# Mutating a minibinder against a DUF4394 domain-containing protein

The target is a DUF4394 domain-containing protein from Alphaproteobacteria.

Target sequence: MPAQDPFQLYQRGASAPAADAFSITPNDGTDLATAARAIYVGGGGDLAVVTLGGTSITFVSVAAGSVLPCSVARVLATNTTATDIVGLV

Starting binder sequence: SPDYYEDMTKALESIAKEMNIDDEIEIETDKGGATMTKNKDNSITIRLDGESWEDFLEYLLELAS

Computed backbone of the complex, before any changes:
């Protein structure tokens, strides 16, 4: 039984509740099926993404429980050490 | 409501586009600082010091406007 549901955390803390949320497996070669409007990180670490506009960005040392306010088309496996990554839509 | 996160994303993309390879930008705010580096492969690395990502991007958006 999980001690904390990451979707519950988002629902309580979000100023604009997500219409949906989905787990992300980082993948260098494949865009997300639905672009994320924001990214939740449950396990802290580095997070490498490609933004909607095509810019590759690595956010270094993202804290566990953080929501990144960045619209993302792809989460890269290379350079990502963060875990429990959830896309918000 | 306006897509606040999309606006913050566009501000990041715009700054990244103007940076040259190996550029490093240090941004200091009342709430902390950040370093952005443009790597040889045109990717960006961002490291925060003492801020939340939302607070940092909000300041960046204000500075760009």
């Amino acid at each position: 039984m999980p001690a904390q549901d990451p979707f519950q955390l988002y629902q309580r803390g979000a100023s604009a509740p997500a219409a949906d949320a989905f787990s992300i497996t980082p993948n260098d070669g494949t865009d997300l099926a639905t672009a994320a409007r924001a990214i939740y990180v449950g396990g802290g670490g580095d997070l490498a993404v490609v933004t909607l506009g095509g810019t590759s960005i690595t956010f270094v040392s993202v804290a566990a429980g953080s929501v990144l306010p960045c619209s993302v088309a792809r989460v890269l496996a290379t350079n990502t050490t963060a875990t429990d990554i959830v896309g918000l839509v | 409501s306006p897509d606040y996160y999309e606006d913050m994303t566009k501000a990041l993309e715009s700054i990244a586009k103007e940076m040259n390879i190996d550029d490093e930008i240090e941004i200091e705010t009342d709430k902390g600082g950040a370093t952005m580096t443009k790597n040889k492969d045109n990717s960006i690395t961002i490291r925060l010091d003492g801020e939340s990502w939302e607070d940092f991007l909000e300041y960046l958006l204000e500075l760009a406007s």

All structures and outcomes here were computed, not measured, with each effect judged by comparing predicted interfaces.

Trial 1. Let's talk about Y5M. It left predicted binding about the same and was not kept. In the binder's first helix, Tyr5 had rested against target Ala38 and Pro69. Methionine held on to Pro69 alone, suggesting that the ring's contact with Ala38 was worth little.

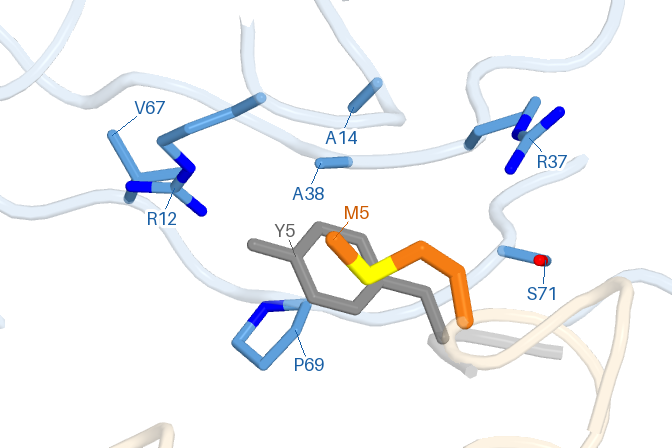
Y5M near target Arg37, Ala38 and Pro69, with the old side chain in gray, the new one in orange and target residues in blue. Only one of the repeated predictions is pictured each time, with dashes for its possible hydrogen bonds; the text counts only contacts that most of the models share.

Trial 2. Carrying Y5N/E51M, the binder was predicted to bind more strongly, and it became the best design so far. Asn5 gave up Ala38 but stayed against Pro69, and its small polar amide hydrogen-bonded to the backbone of target Arg37. Binder loop position 51 had no lasting contact as either residue. The new bond is a plausible explanation, though neither mutation was tested alone.

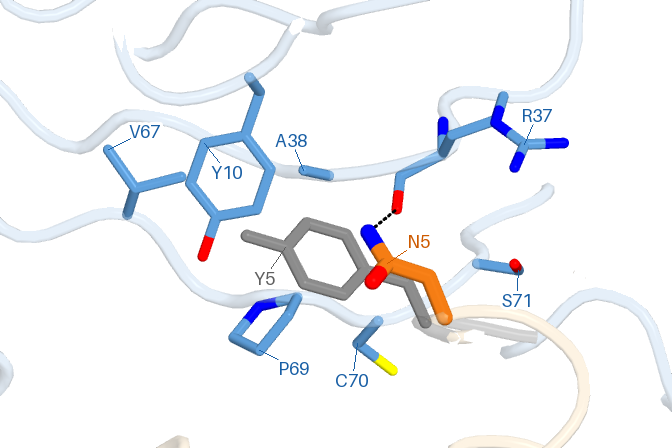
Y5N beside target Arg37, Ala38 and Pro69.

Trial 3. For the E13M variant, predicted affinity declined. Glu13, in the first helix, had packed against and hydrogen-bonded to both target Thr51 and the backbone of Gly53. Methionine kept only the Gly53 packing. The lost bonds apparently outweighed gains elsewhere, including a salt bridge from binder Asp3 to target Arg37.

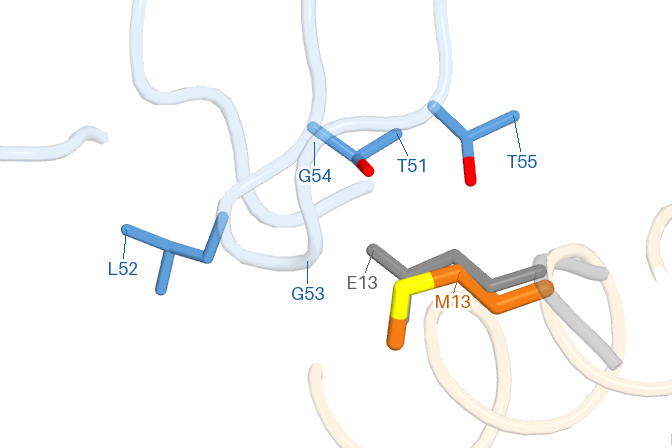
E13M near target Thr51 and Gly53.

Trial 4. P2D left the binder's modelled hold on the target much as it was, and was not kept. Pro2, in the binder's opening loop, had only grazed target Arg37. Aspartate made no lasting contact, so its negative charge found no partner.

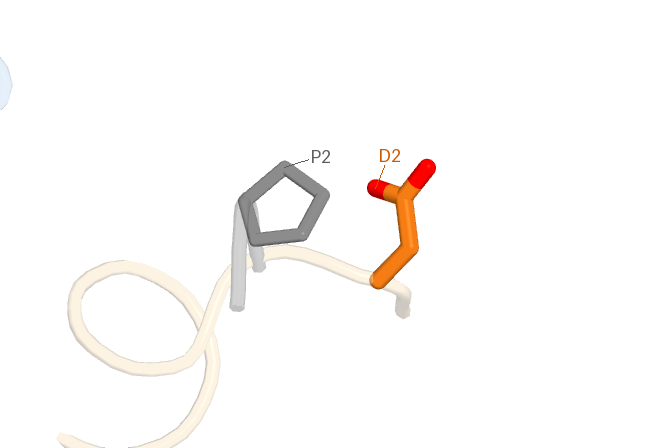
P2D, with the old binder laid onto the new pose and no target residue near enough to draw.

Trial 5. Introducing L12A/E13L sharply lowered predicted affinity. Binder Leu12, in the first helix, had packed against target Ile57, which alanine was too short to reach. Leu13 lay against target Thr51 and Thr55 but could not make glutamate's hydrogen bonds. Both losses may have contributed.

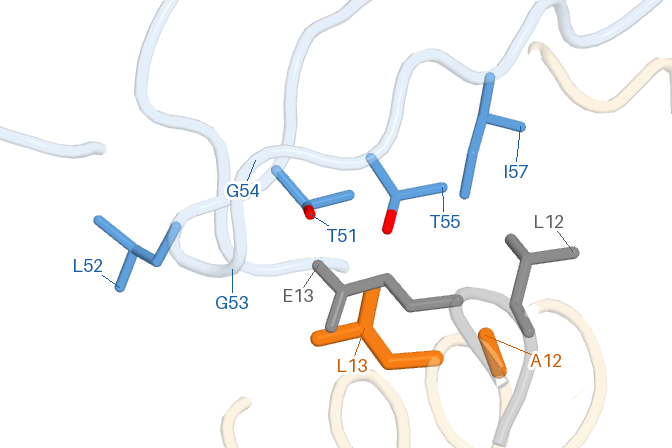
L12A/E13L near target Thr51, Thr55 and Ile57.

Trial 6. Next came L12N/E13L, which badly hurt predicted binding. Asn12 lost contact with target Ile57, and Leu13 packed only on target Gly53. Asparagine is close to leucine in size, but its polar amide is a poor partner for a hydrophobic side chain.

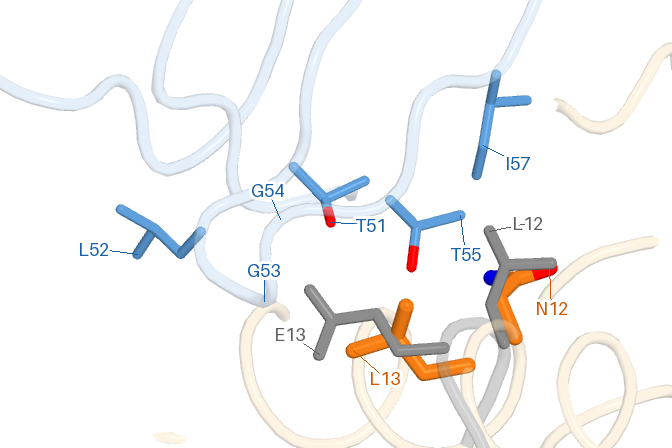
L12N/E13L near target Gly53 and Ile57.

Trial 7. With D3N/E13Q, the binder was expected to bind more weakly than the best design so far. Binder loop position 3 had no stable contact before or after. Gln13 kept the packing and hydrogen bond with target Gly53 but lost Thr51. That hints at a preference for the charged carboxylate, although D3N could share the blame.

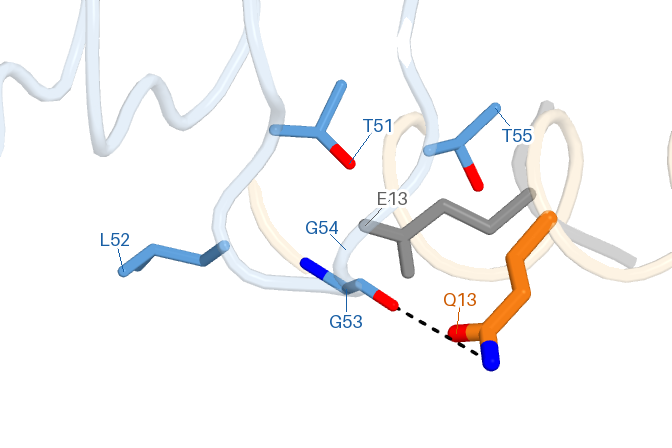
E13Q near target Thr51 and Gly53.

Trial 8. For the E13R variant, computed affinity fell. Arginine packed on target Gly53 with neither of glutamate's hydrogen bonds, and binder Thr9 also slipped off target Thr51. Arginine's side chain donates hydrogen bonds whereas glutamate's accepts them, and this loop seemed to favor an acceptor.

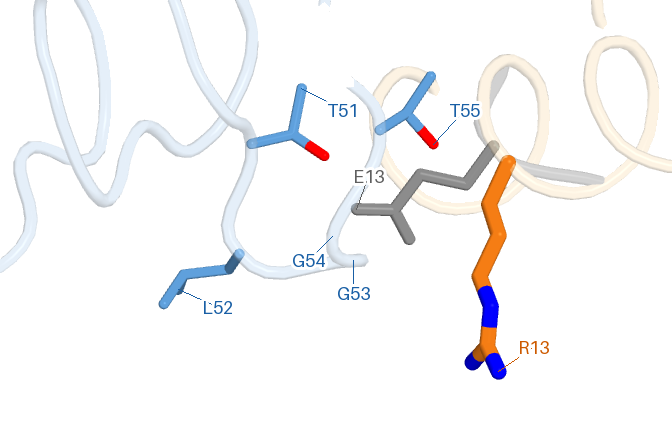
E13R beside target Thr51 and Gly53.

Trial 9. E13A loosened the predicted hold on the target. Alanine lost the contacts with target Thr51 and Gly53, merely brushing Thr55, and the binder shifted position. Since removing the side chain also hurt, the earlier replacements probably suffered from missing glutamate's bonds more than from crowding.

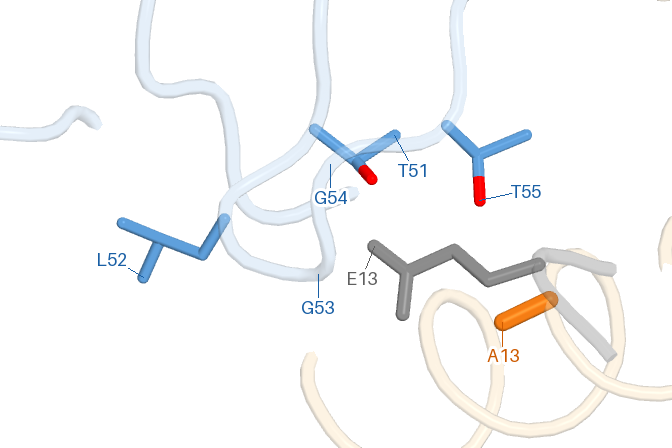
E13A near target Thr51, Gly53 and Thr55.

Trial 10. Introducing D3Q/E13A cut predicted affinity steeply. Ala13 again only skimmed target Thr55, and binder Gln3, like Asp3, had no regular partner. The drop exceeded that of E13A alone, implicating D3Q, but the contacts did not show why.

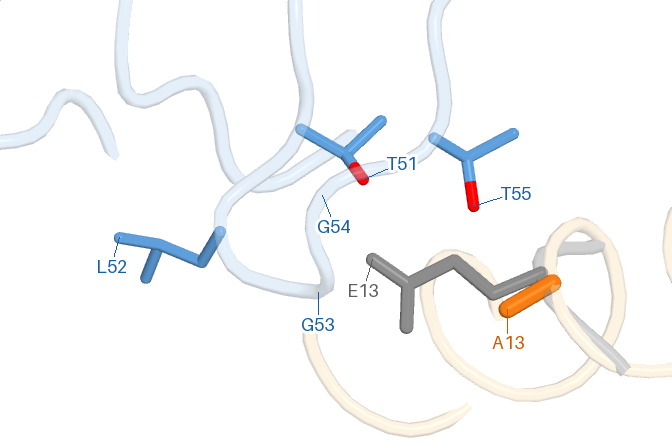
E13A near target Thr51, Gly53 and Thr55.

Trial 11. Consider E6S, which made little difference to predicted binding and was not kept. Glutamate and serine in this first-helix position both just brushed target Ser71, so there was probably little to lose.

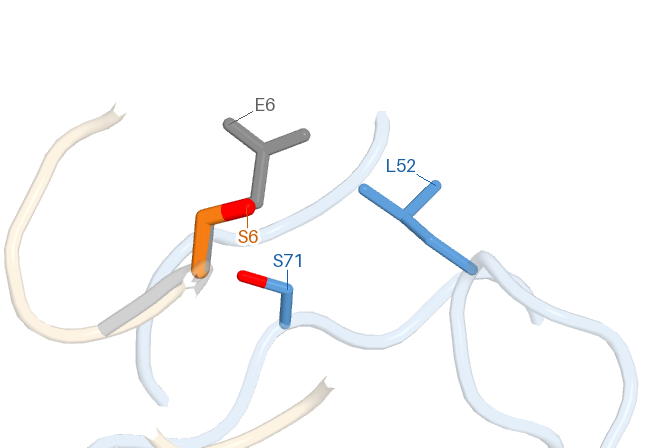
E6S near target Leu52 and Ser71.

Trial 12. Carrying T9H, the binder was predicted to be weaker. Thr9, in the first helix, had packed on target Thr51 and Ser71 and hydrogen-bonded to the Ser71 backbone. Histidine traded Thr51 for Cys70 and added another bond to Ser71. The ring may have fitted less comfortably, but the contacts alone did not explain the decline.

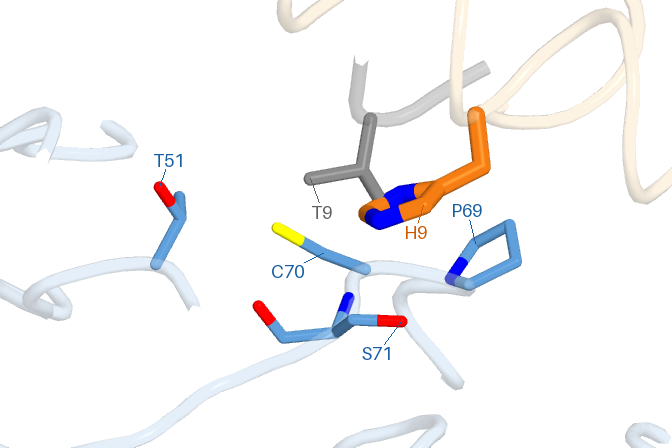
T9H among target Thr51, Cys70 and Ser71.

Trial 13. For the L12F variant, predicted affinity improved, making it the best design so far. Leucine had reached only target Ile57, whereas phenylalanine also covered Phe59 and Cys70, apparently filling this hydrophobic patch better. The helix's other contacts rearranged too. Binder Tyr4 gained packing and a backbone hydrogen bond with target Pro69, and Asn5 left Pro69 and bonded to Ser71. Binder Thr9 and Glu13 now touched the target only lightly.

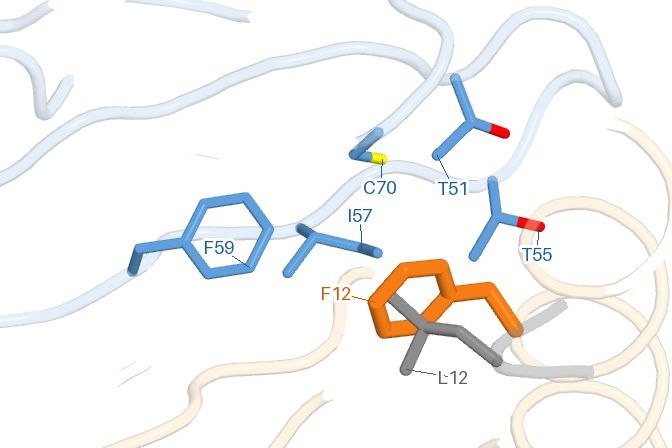
L12F against target Ile57, Phe59 and Cys70.

Trial 14. T9H/E13D left the modelled hold far looser. Both positions gained contacts: His9 packed on target Thr51, Leu52 and Ser71, while Asp13 hydrogen-bonded to Thr51 and Thr55 and packed on Gly53. However, binder Tyr4 and Asn5 lost their hydrogen bonds to the target. Engaging the middle of the helix may have pulled its start out of place.

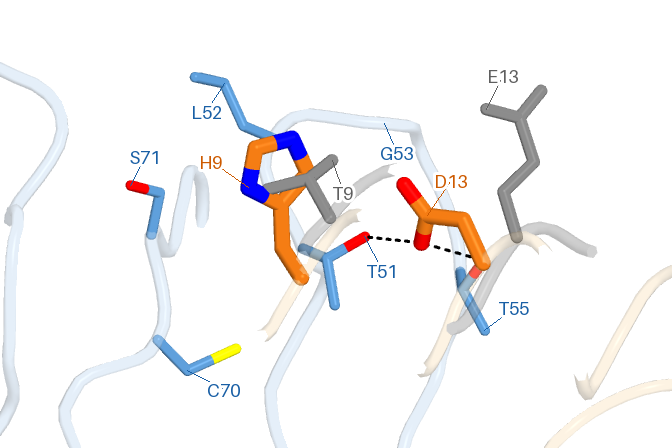
T9H/E13D near target Thr51, Leu52, Thr55 and Ser71.

Trial 15. Introducing I46V greatly reduced predicted affinity. Ile46 sat in the binder's third strand, pairing backbone to backbone with target Thr58 and Val60 while its side chain packed on target Ile57. Valine kept the pairing but touched Phe59 instead of Ile57, and binder Tyr4 lost its bond to Pro69. Removing a single carbon apparently left this spot underfilled.

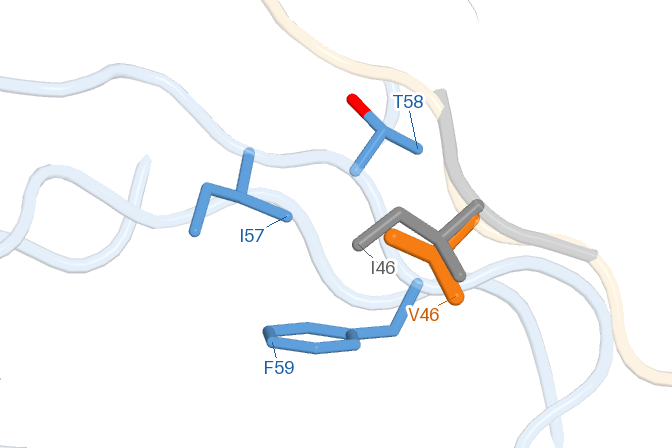
I46V beside target Ile57, Thr58 and Phe59.

Trial 16. Then came M8Y/I46F, which severely weakened predicted binding. In the first helix, Tyr8 packed on target Pro69, which methionine had only grazed. Phe46 kept the strand pairing but, like valine, swapped target Ile57 for Phe59. The binder shifted, with Tyr4 leaving Pro69 and Asn5 losing its bond to Ser71. Either larger side chain could have displaced it.

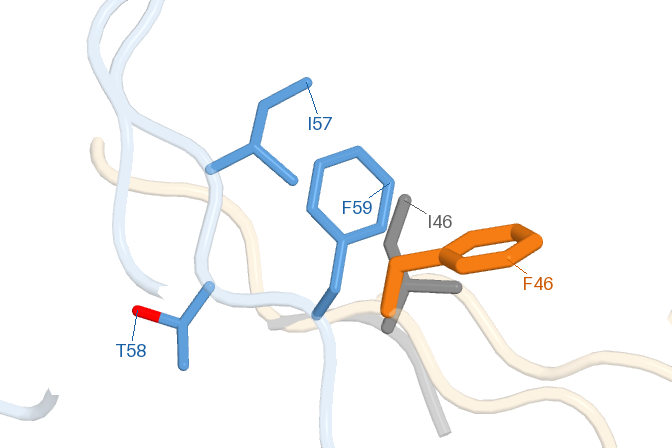
I46F beside target Ile57, Thr58 and Phe59.

Trial 17. Carrying L57F/L61Y in its second helix, the binder was expected to bind more tightly and became the best design so far. Binder Leu57 had touched only target Pro69, while the broader Phe57 also reached Phe59, Leu68 and Cys70. Binder position 61 made no lasting contact either way. Fuller hydrophobic packing is the likely reason, though L57F was never isolated.

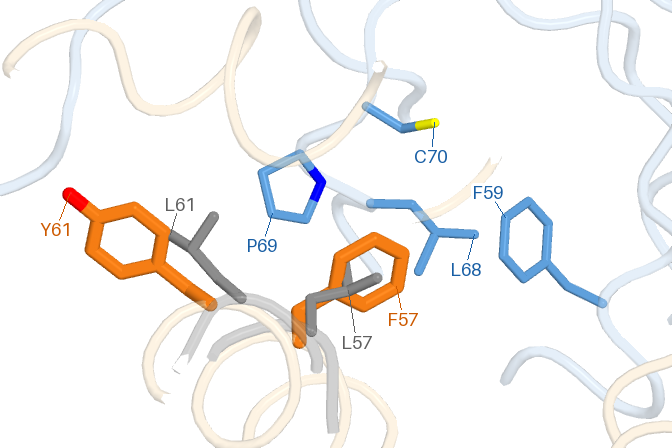
L57F/L61Y near target Phe59, Leu68, Pro69 and Cys70.

Trial 18. For the D3H/F12E variant, computed affinity dropped sharply. Binder position 3 still had no partner. Glu12 touched target Ile57 and Phe59 but lost Cys70, and it put a charge against a hydrophobic surface, which is usually costly. The binder also lost the bonds from Tyr4 to Pro69 and Asn5 to Ser71, and the contact between Trp53 and Leu68.

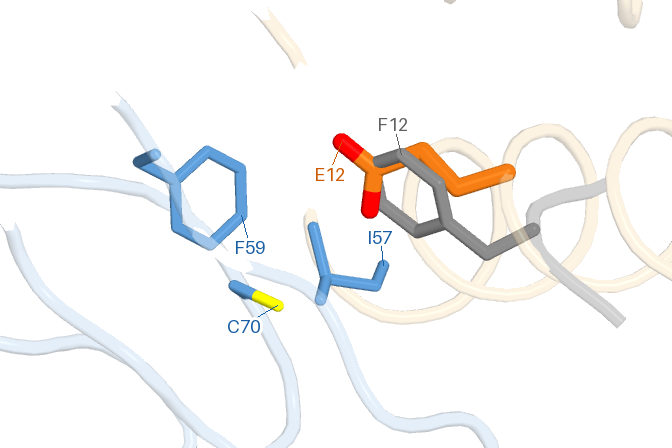
F12E near target Ile57, Phe59 and Cys70.

Trial 19. N5G/R47Q left the predicted grip much looser. Gly5 could not make asparagine's hydrogen bonds to target Arg37 and Ser71, and glycine also tends to destabilize helices. Binder Tyr4 lost its bond to Pro69 as well. In the third strand, Gln47 packed on target Val60 as arginine had. Suspicion falls on N5G, though the two were only tested together.

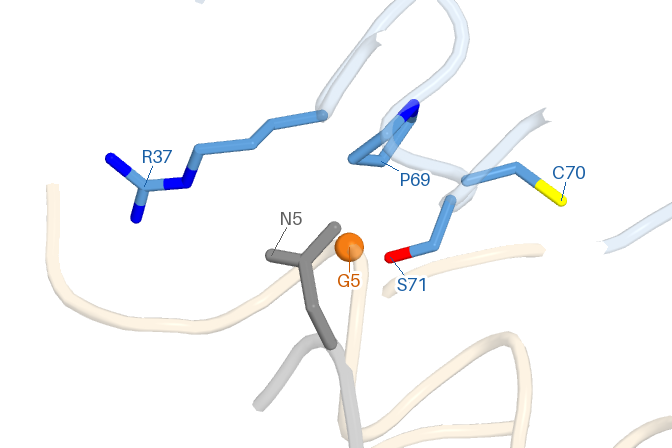
N5G near target Arg37, Pro69, Cys70 and Ser71.

The best design overall came from trial 17 and carried Y5N/L12F/E51M/L57F/L61Y. It had a confidently modelled interface and was predicted to bind far better than the starting design.

Final binder sequence: SPDYNEDMTKAFESIAKEMNIDDEIEIETDKGGATMTKNKDNSITIRLDGMSWEDFFEYLYELAS

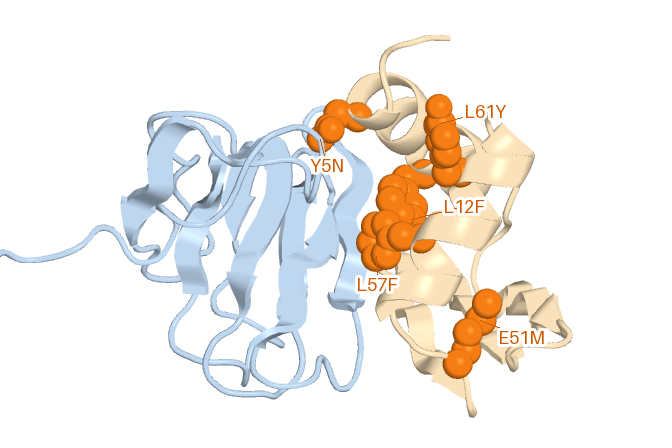
The final complex, with the target in pale blue, the binder in pale orange and side chains that differ from the start as orange spheres.

The predictions favor a binder that pairs a strand with the target and covers the hydrophobic patch beside it. Binder Ile44 and Ile46 make the backbone bonds to target Ser56, Thr58 and Val60, flanked by packing from Ser43 and Arg47. Position 46 did best as isoleucine. Large aromatics at binder positions 12, 53 and 57 suit the patch formed by target Ile57, Phe59, Val62, Leu68, Pro69 and Cys70, although Trp53 was never varied.

Around that core, the models favor well-placed hydrogen bonds: binder Tyr4 to the backbone of target Pro69, and a small amide at position 5 to Arg37 and Ser71. Glutamate at 13 and threonine at 9 outperformed every variant that replaced them, even though both ended up only lightly engaged. The predictions argue against small, polar or charged residues at 12, glycine at 5, resizing position 46, and new contacts that come at the expense of the bonds made by Tyr4 and Asn5.